# Recognition of a mitomycin resistance protein by a nanobody

The target is a bacterial mitomycin resistance protein, possibly a single domain of it. Its site is formed by helices and adjoining loops, where hydrophobic side chains lie among charged ones.

Target sequence: MNPAKVDRKHLLHLTDLPNVGPACEKDLQRIGIRVAAQLRGRDAYDMYAQLCLRTGVLHDPCVIDVFLSITRFMQGEAPRPWWAFSAERKATLASEAPLSLG

Starting nanobody sequence: EVQLVESGGRLVRTGGSLRLSCAASGFTLNGYFVGWFRQAPGKEREVVAAIFASDGRAWHADFVKGRFTISRDNAKNTVYLQMNSLKPEDTAVYYCAAEDLSIGRKSYSDGLYWGQGTQVTVSS

Co-folded model of the target and the binder:
């Protein structure tokens, strides 16, 4: 859904989440996420790795940005477009510190 | 030029061990997501294990858990696959691939590199 249209009080389908269309919904289901509440405590980088393992391909980095957008939204942050997370992804991947959970 | 080179594949006996190497040249693996894949004759290519080169967080396919371990050595710009308790069904060509996760937007094929593969044969 377009982040500007997201209503936190009406998360009935995965496509009600920011940046999630039908293709992303299928990807979330492939990694065992069927409802928005299951994103709580999930780590976007773990979700990316699990998706790659389940699909047998290495996915585009924008997939991480979408996963960051929905996990942060479920942590209470305002819905934002996925490209707003690219700088954070690059900073995290430049660090040798362990990736955080969730 | 930019390339990934796999090495270490050979014939080994059932129950044996083998370490594969995936060395990058022309770029640094830091910022990449690196995977080991395998393809046996007549089968689809499958992911064996994957690692974030930046921090070493790793994932393994269920069919290799407890037997195979992916690791990295950023000083050597290399990712490894340690294979223990080898079975005949592990016989395959093993490939490494690296996806650049440090880029913003990309065009087609940017940031994804594949090696040429290394043959592992496990005899009964």
């Amino acid at each position: 859904m377009n982040p500007a249209k997201v209503d936190r009080k009406h998360l009935l389908h995965l496509t009600d989440l920011p940046n999630v269309g039908p293709a992303c919904e299928k990807d979330l289901q492939r990694i065992g996420i069927r409802v928005a509440a299951q994103l709580r405590g999930r780590d976007a980088y773990d979700m990316y790795a699990q998706l790659c393992l389940r699909t047998g391909v290495l996915h585009d980095p924008c997939v991480i940005d979408v996963f960051l957008s929905i996990t942060r939204f479920m942590q209470g942050e305002a819905p934002r477009p996925w490209w707003a997370f690219s700088a954070e992804r690059k900073a995290t991947l430049a660090s040798e510190a362990p990736l955080s959970l969730g | 030029e930019v390339q990934l080179v796999e090495s270490g594949g050979r014939l080994v006996r059932t129950g044996g061990s083998l370490r594969l190497s995936c060395a990058a040249s022309g770029f640094t693996l830091n910022g990449y997501f690196v995977g080991w894949f395998r393809q046996a004759p007549g089968k689809e290519r499958e992911v064996v294990a994957a690692i974030f080169a930046s921090d070493g967080r790793a994932w393994h396919a269920d069919f290799v858990k407890g037997r195979f371990t992916i690791s990295r050595d950023n000083a050597k710009n290399t990712v490894y696959l340690q294979m223990n308790s080898l079975k005949p069904e592990d016989t395959a060509v093993y490939y490494c691939a690296a996806e650049d996760l440090s880029i913003g937007r990309k065009s087609y094929s940017d940031g994804l590199y594949w090696g040429q593969g290394t043959q592992v044969t496990v005899s009964s």

Residues are numbered sequentially along each chain, not by an antibody scheme. All structures and outcomes are computed, not measured.

In the starting model, binder Phe33 of CDR1 rests against target Tyr48, Ala49, Cys52 and Leu58. CDR2 reaches from target Asp43 and the adjacent helix to Leu93 and Leu99, while CDR3 covers the target loop around Leu58 and extends to Arg89. Each trial applies its edits to the parent sequence, the best design up to that point.

## 1. R57W + K106N

In simulations of the complex, the R57W + K106N variant is predicted to bind far less favorably than the parent sequence and is set aside. In the parent, binder Arg57 forms a salt bridge with target Asp43, and binder Lys106 forms one with target Asp60. Neither replacement carries a positive charge, and the variant cannot be placed reliably on the target. Lost charge pairing is a likely cause, although either edit could be responsible.

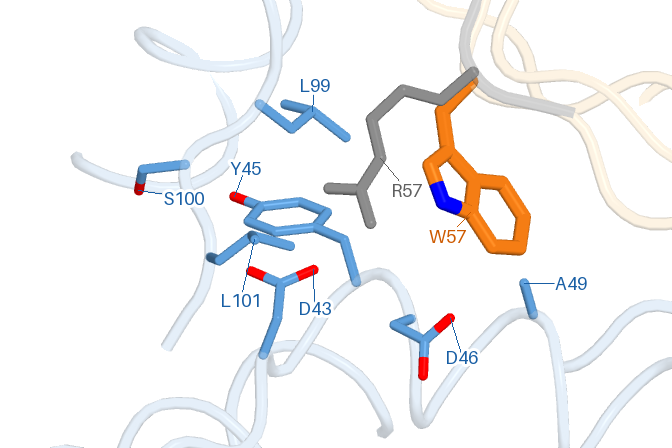
R57W laid onto the parent's pose near target Asp43, Tyr45 and Asp46, with the old side chain gray, the new one orange and target residues blue. The close-ups each come from a single predicted structure, whose polar contacts are dashed; the description keeps to bonds found in a majority of the models.

## 2. S54A + E99F

Predicted binding strength for S54A + E99F is lower than for the parent sequence, which stands. Binder position 54 shifts from target Leu93 to Glu96. Binder Phe99 keeps the glutamate's contact with target Leu58 but exchanges His59 for Pro61. Binder Trp59 gains target Gln50, yet binder Phe52 leaves target Tyr48 and, along with binder Leu101, loses target Leu93. This looser hydrophobic packing may explain the decline.

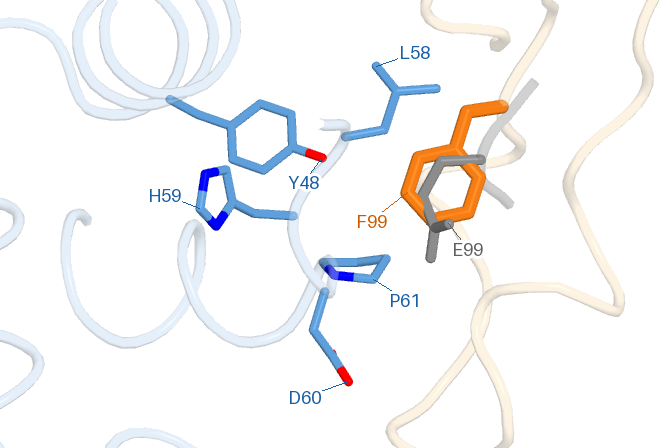
E99F with target Tyr48, Leu58, His59 and Pro61.

## 3. N30R + S102T

N30R + S102T is expected to leave the nanobody better able to bind, and the variant becomes the parent sequence. Binder Asn30 and Ser102 only graze the target. The longer Arg30 lies against target Ser95 and Glu96, while Thr102, with its added methyl group, meets target Leu93. Closer contact at this edge of the site probably helps, but the share of each edit is unknown.

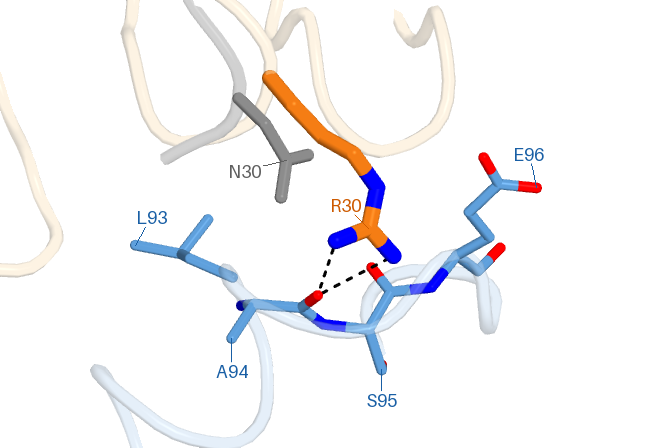
N30R beside target Leu93, Ala94, Ser95 and Glu96.

## 4. G35Y + L112E

When modelled with the target, G35Y + L112E is predicted to bind much less favorably than the parent sequence and is discarded. Binder Leu112 sits against target Leu58, with binder Gly35 just within reach of the same side chain. The variant yields no dependable binding geometry. A tyrosine may crowd this space, and a glutamate would put a charge against a nonpolar surface.

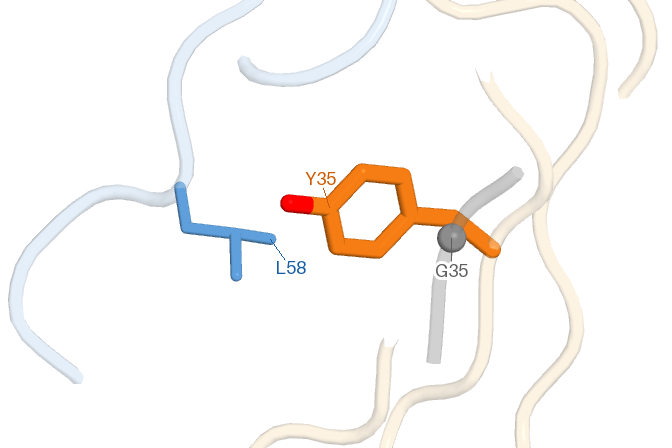
G35Y next to target Leu58.

## 5. R57I + L112W

Computed binding strength for R57I + L112W is far below that of the parent sequence, so neither edit is kept. Isoleucine cannot reproduce the salt bridge from binder Arg57 to target Asp43. Tryptophan is hydrophobic, like binder Leu112, but may be too bulky beside target Leu58. Both explanations rest on the parent's structure, since the variant's placement is uncertain.

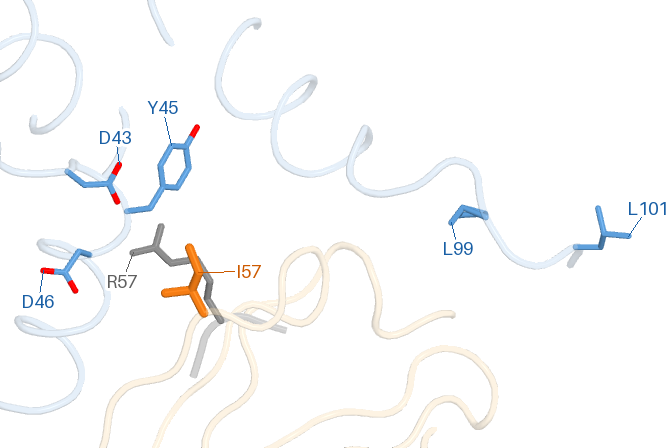
R57I with target Asp43, Tyr45 and Asp46.

## 6. R30K + G31Y + A50V + S54M

R30K + G31Y + A50V + S54M is predicted to leave the nanobody about as able to bind as before, and the parent sequence stays. Binder Lys30 gives up the arginine's contacts with target Ser95 and Glu96. Binder Tyr31 and Met54 both reach target Ala94, and binder Val50 meets target Ala49 and Leu53. Target Tyr48 gains a hydrogen bond from binder Glu99 but loses binder Phe52. The gains and losses appear to cancel.

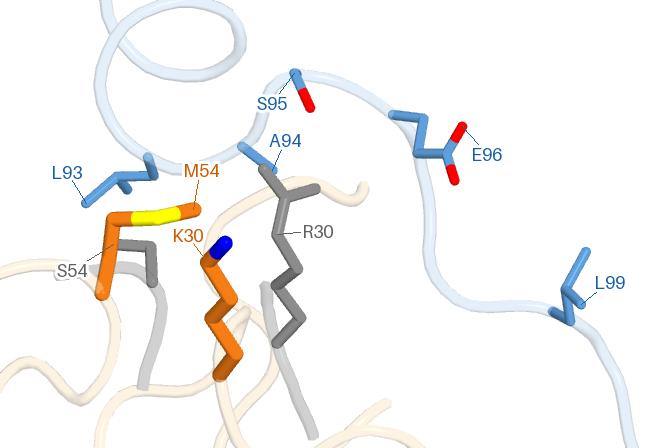
S54M and R30K along target Leu93 to Glu96.

## 7. G104D + R105N

In simulations, G104D + R105N is predicted to bind more favorably than the parent sequence, which it replaces. Binder Gly104 has no side chain to offer nearby target Arg89 and Lys90, whereas Asp104 forms a salt bridge with that lysine. Binder Asn105 makes no lasting contact, but the arginine it replaces only skims target Asp60. The new ion pair is a plausible source of the gain, though it is not tested alone.

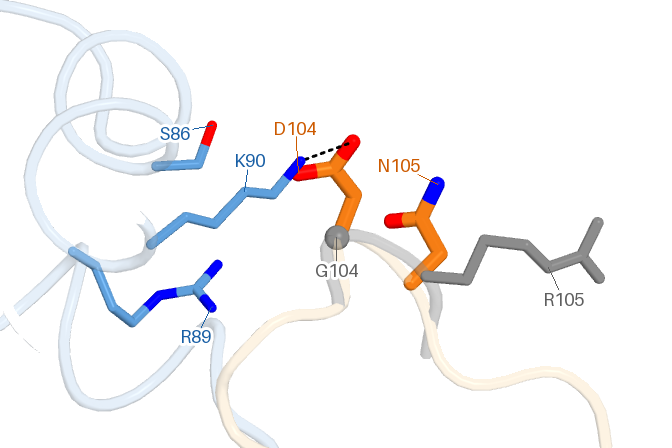
G104D and R105N with target Ser86, Arg89 and Lys90.

## 8. F52W + D55N

Modelled binding strength for F52W + D55N is much lower than for the parent sequence, and the variant is dropped. Binder Phe52 fits among target Tyr45, Tyr48 and Leu93, but Trp52 retains only the leucine, which also loses binder Ser54 and Leu101. Binder position 55, against target Pro98 in this parent, now just brushes target Glu96. The larger indole ring may disturb the fit between the target helices.

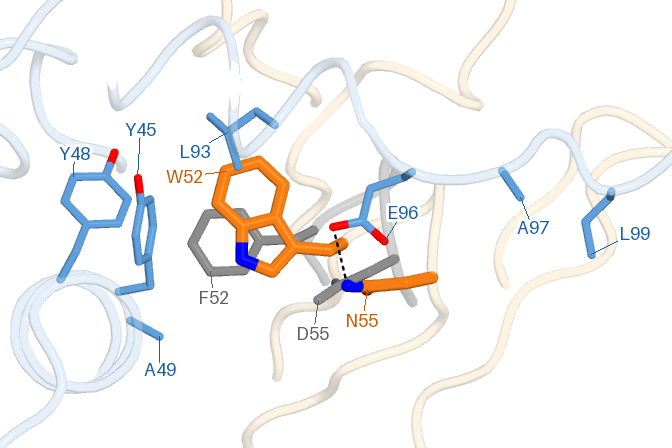
F52W and D55N with target Tyr45, Tyr48, Leu93 and Glu96.

## 9. N105R + K106S

N105R + K106S is expected to leave binding roughly unchanged, so the parent sequence is retained. Binder Ser106 loses the lysine's contact with target Asp60, while binder Arg105 moves in against target Asp60 and Pro61. Binder Asp104 gains a salt bridge with target Arg89 but also approaches the like charge of target Asp65. One basic side chain seems able to stand in for its neighbor.

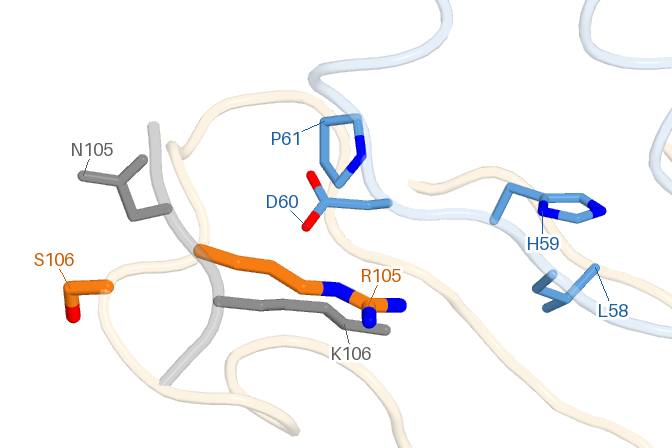
N105R and K106S beside target Leu58 to Pro61.

## 10. F33Y + L101R

In the simulated complex, F33Y + L101R is predicted to bind far less favorably than the parent sequence and is not carried forward. Binder Phe33 occupies the patch around target Ala49, Cys52 and Leu58, and binder Leu101 nestles among target Tyr48, Pro61, Ile64 and Leu93. No trustworthy pose emerges for the variant. Burying a hydroxyl or a charged guanidinium group in these largely nonpolar surroundings is probably costly.

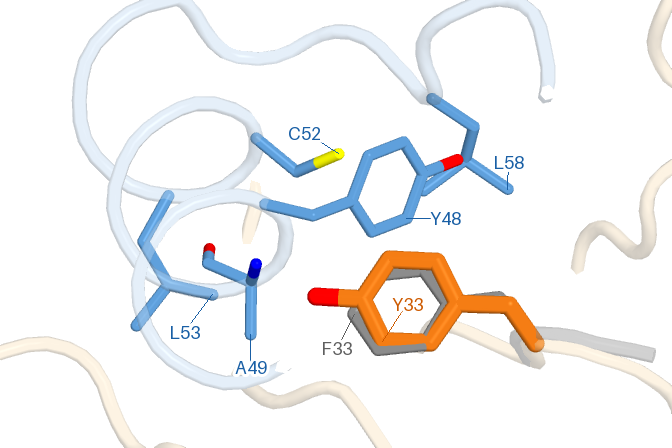
F33Y laid onto the parent's pose, with target Tyr48, Ala49, Cys52 and Leu58.

## 11. F33S + I103E

Predicted binding strength for F33S + I103E falls far short of the parent sequence, which remains in place. Serine is too small to cover the surface that binder Phe33 spans from target Tyr48 to Leu58. Binder Ile103 hydrogen-bonds to target Arg89 through its backbone, so glutamate could upset that bond by reshaping the loop. The variant has no well-defined placement to distinguish these possibilities.

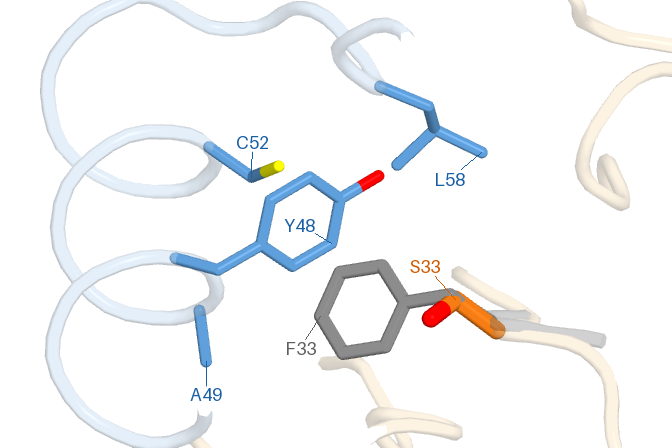
F33S superimposed on the parent's pose, with target Tyr48, Ala49, Cys52 and Leu58.

## 12. R57K + T102Y

R57K + T102Y is predicted to leave the nanobody much less able to bind than the parent sequence, and is rejected. Binder Tyr102 spreads over target Lys90, Leu93 and Ala94, whereas threonine makes only glancing contact in this parent. However, binder Lys57 loses the salt bridge to target Asp43, and binder Phe52 loses target Leu93. Arginine's reach and shape may matter beyond its charge, or the tyrosine may displace useful packing.

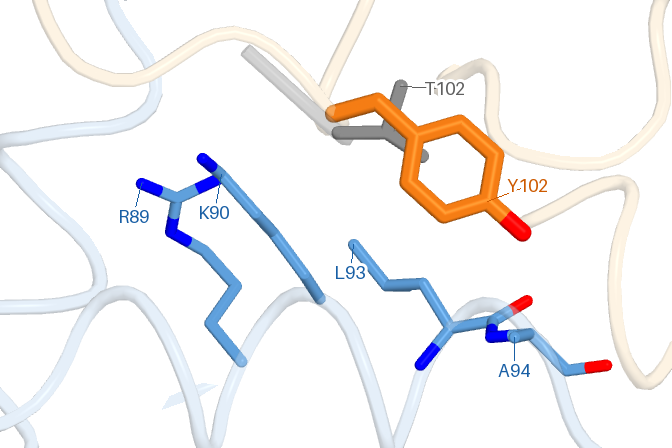
T102Y with target Arg89, Lys90, Leu93 and Ala94.

## 13. A97L + I103D

In the modelled complex, A97L + I103D is expected to bind far less favorably than the parent sequence, and both edits are left behind. Binder Leu97 meets target Leu58 more closely than alanine does, but binder Asp103 lacks the backbone hydrogen bond to target Arg89. Binder Phe52 also loses target Tyr48. Gains elsewhere, including a salt bridge from binder Asp104 to target Arg89, mean that the contacts do not readily explain so large a drop.

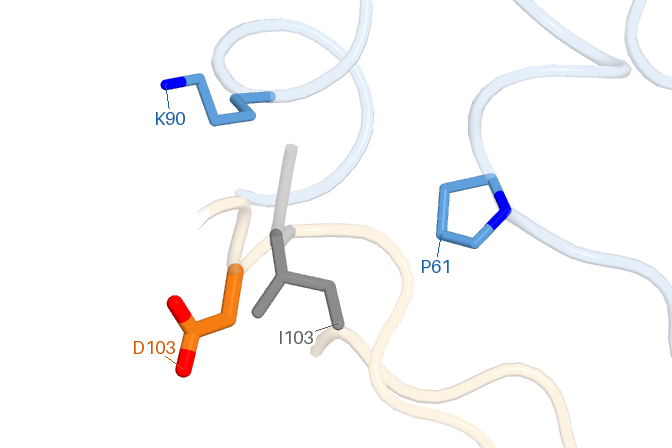
I103D with target Pro61 and Lys90.

## 14. G31M + F52Y + D55N + Y108P

Computed binding strength for G31M + F52Y + D55N + Y108P is higher than for the parent sequence, and all the edits are carried forward. Binder Met31 covers target Leu93 and Ala94, where glycine offers little. Binder Tyr52 gives up target Tyr48 and Leu93 but stays against Tyr45 and hydrogen-bonds to its backbone. Binder Asn55 leaves target Pro98 and joins binder Ser54 in hydrogen bonding to target Glu96, an acid that should suit an amide better than another carboxylate. Binder Pro108 scarcely reaches target Asp60.

No edit is isolated here. D55N also occurs in trial 8, so it does not ensure a gain regardless of its partners.

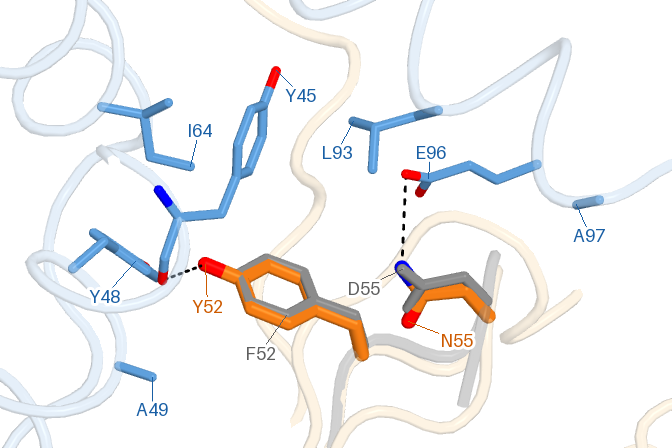
F52Y and D55N with target Tyr45, Tyr48, Leu93 and Glu96.

## 15. Y52L + N55K

Y52L + N55K is expected to leave the nanobody less able to bind, so the parent sequence holds. Binder Leu52 touches target Leu93 but has no hydroxyl for the backbone of target Tyr45. Binder Lys55 bonds to the backbone of target Thr92 and Ser95 instead of pairing with Glu96, which also loses its hydrogen bond from binder Ser54. The new bonds apparently do not repay those lost.

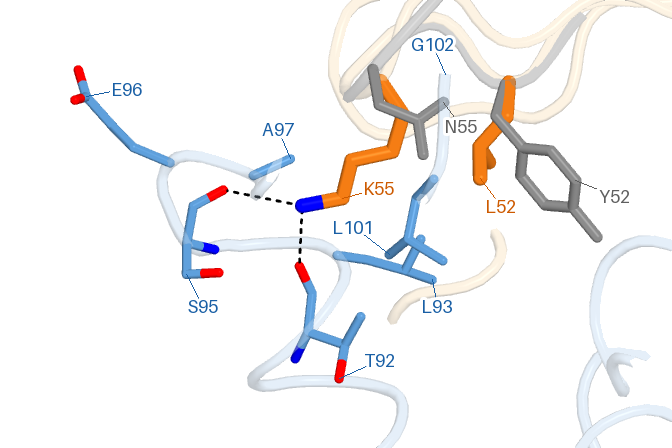
N55K and Y52L with target Thr92, Leu93, Ser95 and Glu96.

## 16. F33M + A98I + N105H + S107R

In simulations, F33M + A98I + N105H + S107R is predicted to bind much less favorably than the parent sequence and is not adopted. Binder Met33 keeps target Tyr48, Ala49 and Leu58 but loses Cys52, while the other edited positions remain marginal or out of contact. Amid shifts elsewhere, binder Met31 loses target Leu93 and binder Ser54 loses its bond to target Glu96. A flexible chain may substitute poorly for the flat ring, though the other edits could also distort CDR3.

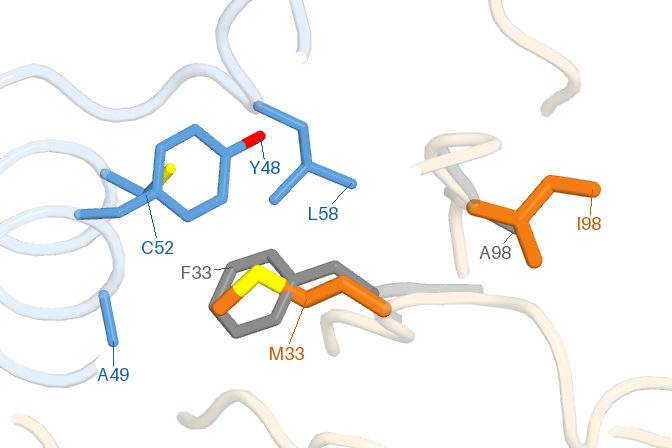
F33M and A98I with target Tyr48, Ala49, Cys52 and Leu58.

## The resulting design and the target's preferences

The best design is the variant of trial 14, which is predicted to bind far better than the starting nanobody. It carries N30R + S102T, G104D + R105N and G31M + F52Y + D55N + Y108P.

Final sequence: EVQLVESGGRLVRTGGSLRLSCAASGFTLRMYFVGWFRQAPGKEREVVAAIYASNGRAWHADFVKGRFTISRDNAKNTVYLQMNSLKPEDTAVYYCAAEDLTIDNKSPSDGLYWGQGTQVTVSS

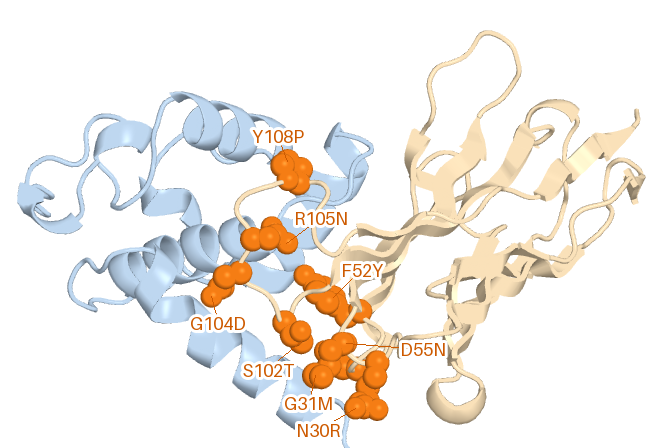
The whole final complex, with the target pale blue, the binder pale orange and side chains that differ from the start as orange spheres.

The predictions favor a closely fitted hydrophobic center. Binder Phe33, Phe37 and Leu112 gather around target Leu58, binder Val47 and Trp59 meet target Leu53, and binder Leu101 lies among target Tyr48, Pro61, Ile64 and Leu93.

Around that center, they favor matched polar partners: arginine at binder position 57 for target Asp43, aspartate at 104 for target Lys90, tyrosine at 52 for the backbone of target Tyr45, and neutral hydrogen-bond donors at 54 and 55 for target Glu96. Long side chains at binder positions 30 and 31 extend the covered surface, while positions 105 and 106 tolerate some exchange.

The predictions disfavor variants that replace binder Phe33, Arg57, Ile103 or Leu112, bring charge to position 101, or put tryptophan or leucine at 52. Because the edits come in combination, each of these preferences is an inference. Together they suggest keeping the center intact and adding complementary contacts at its rim.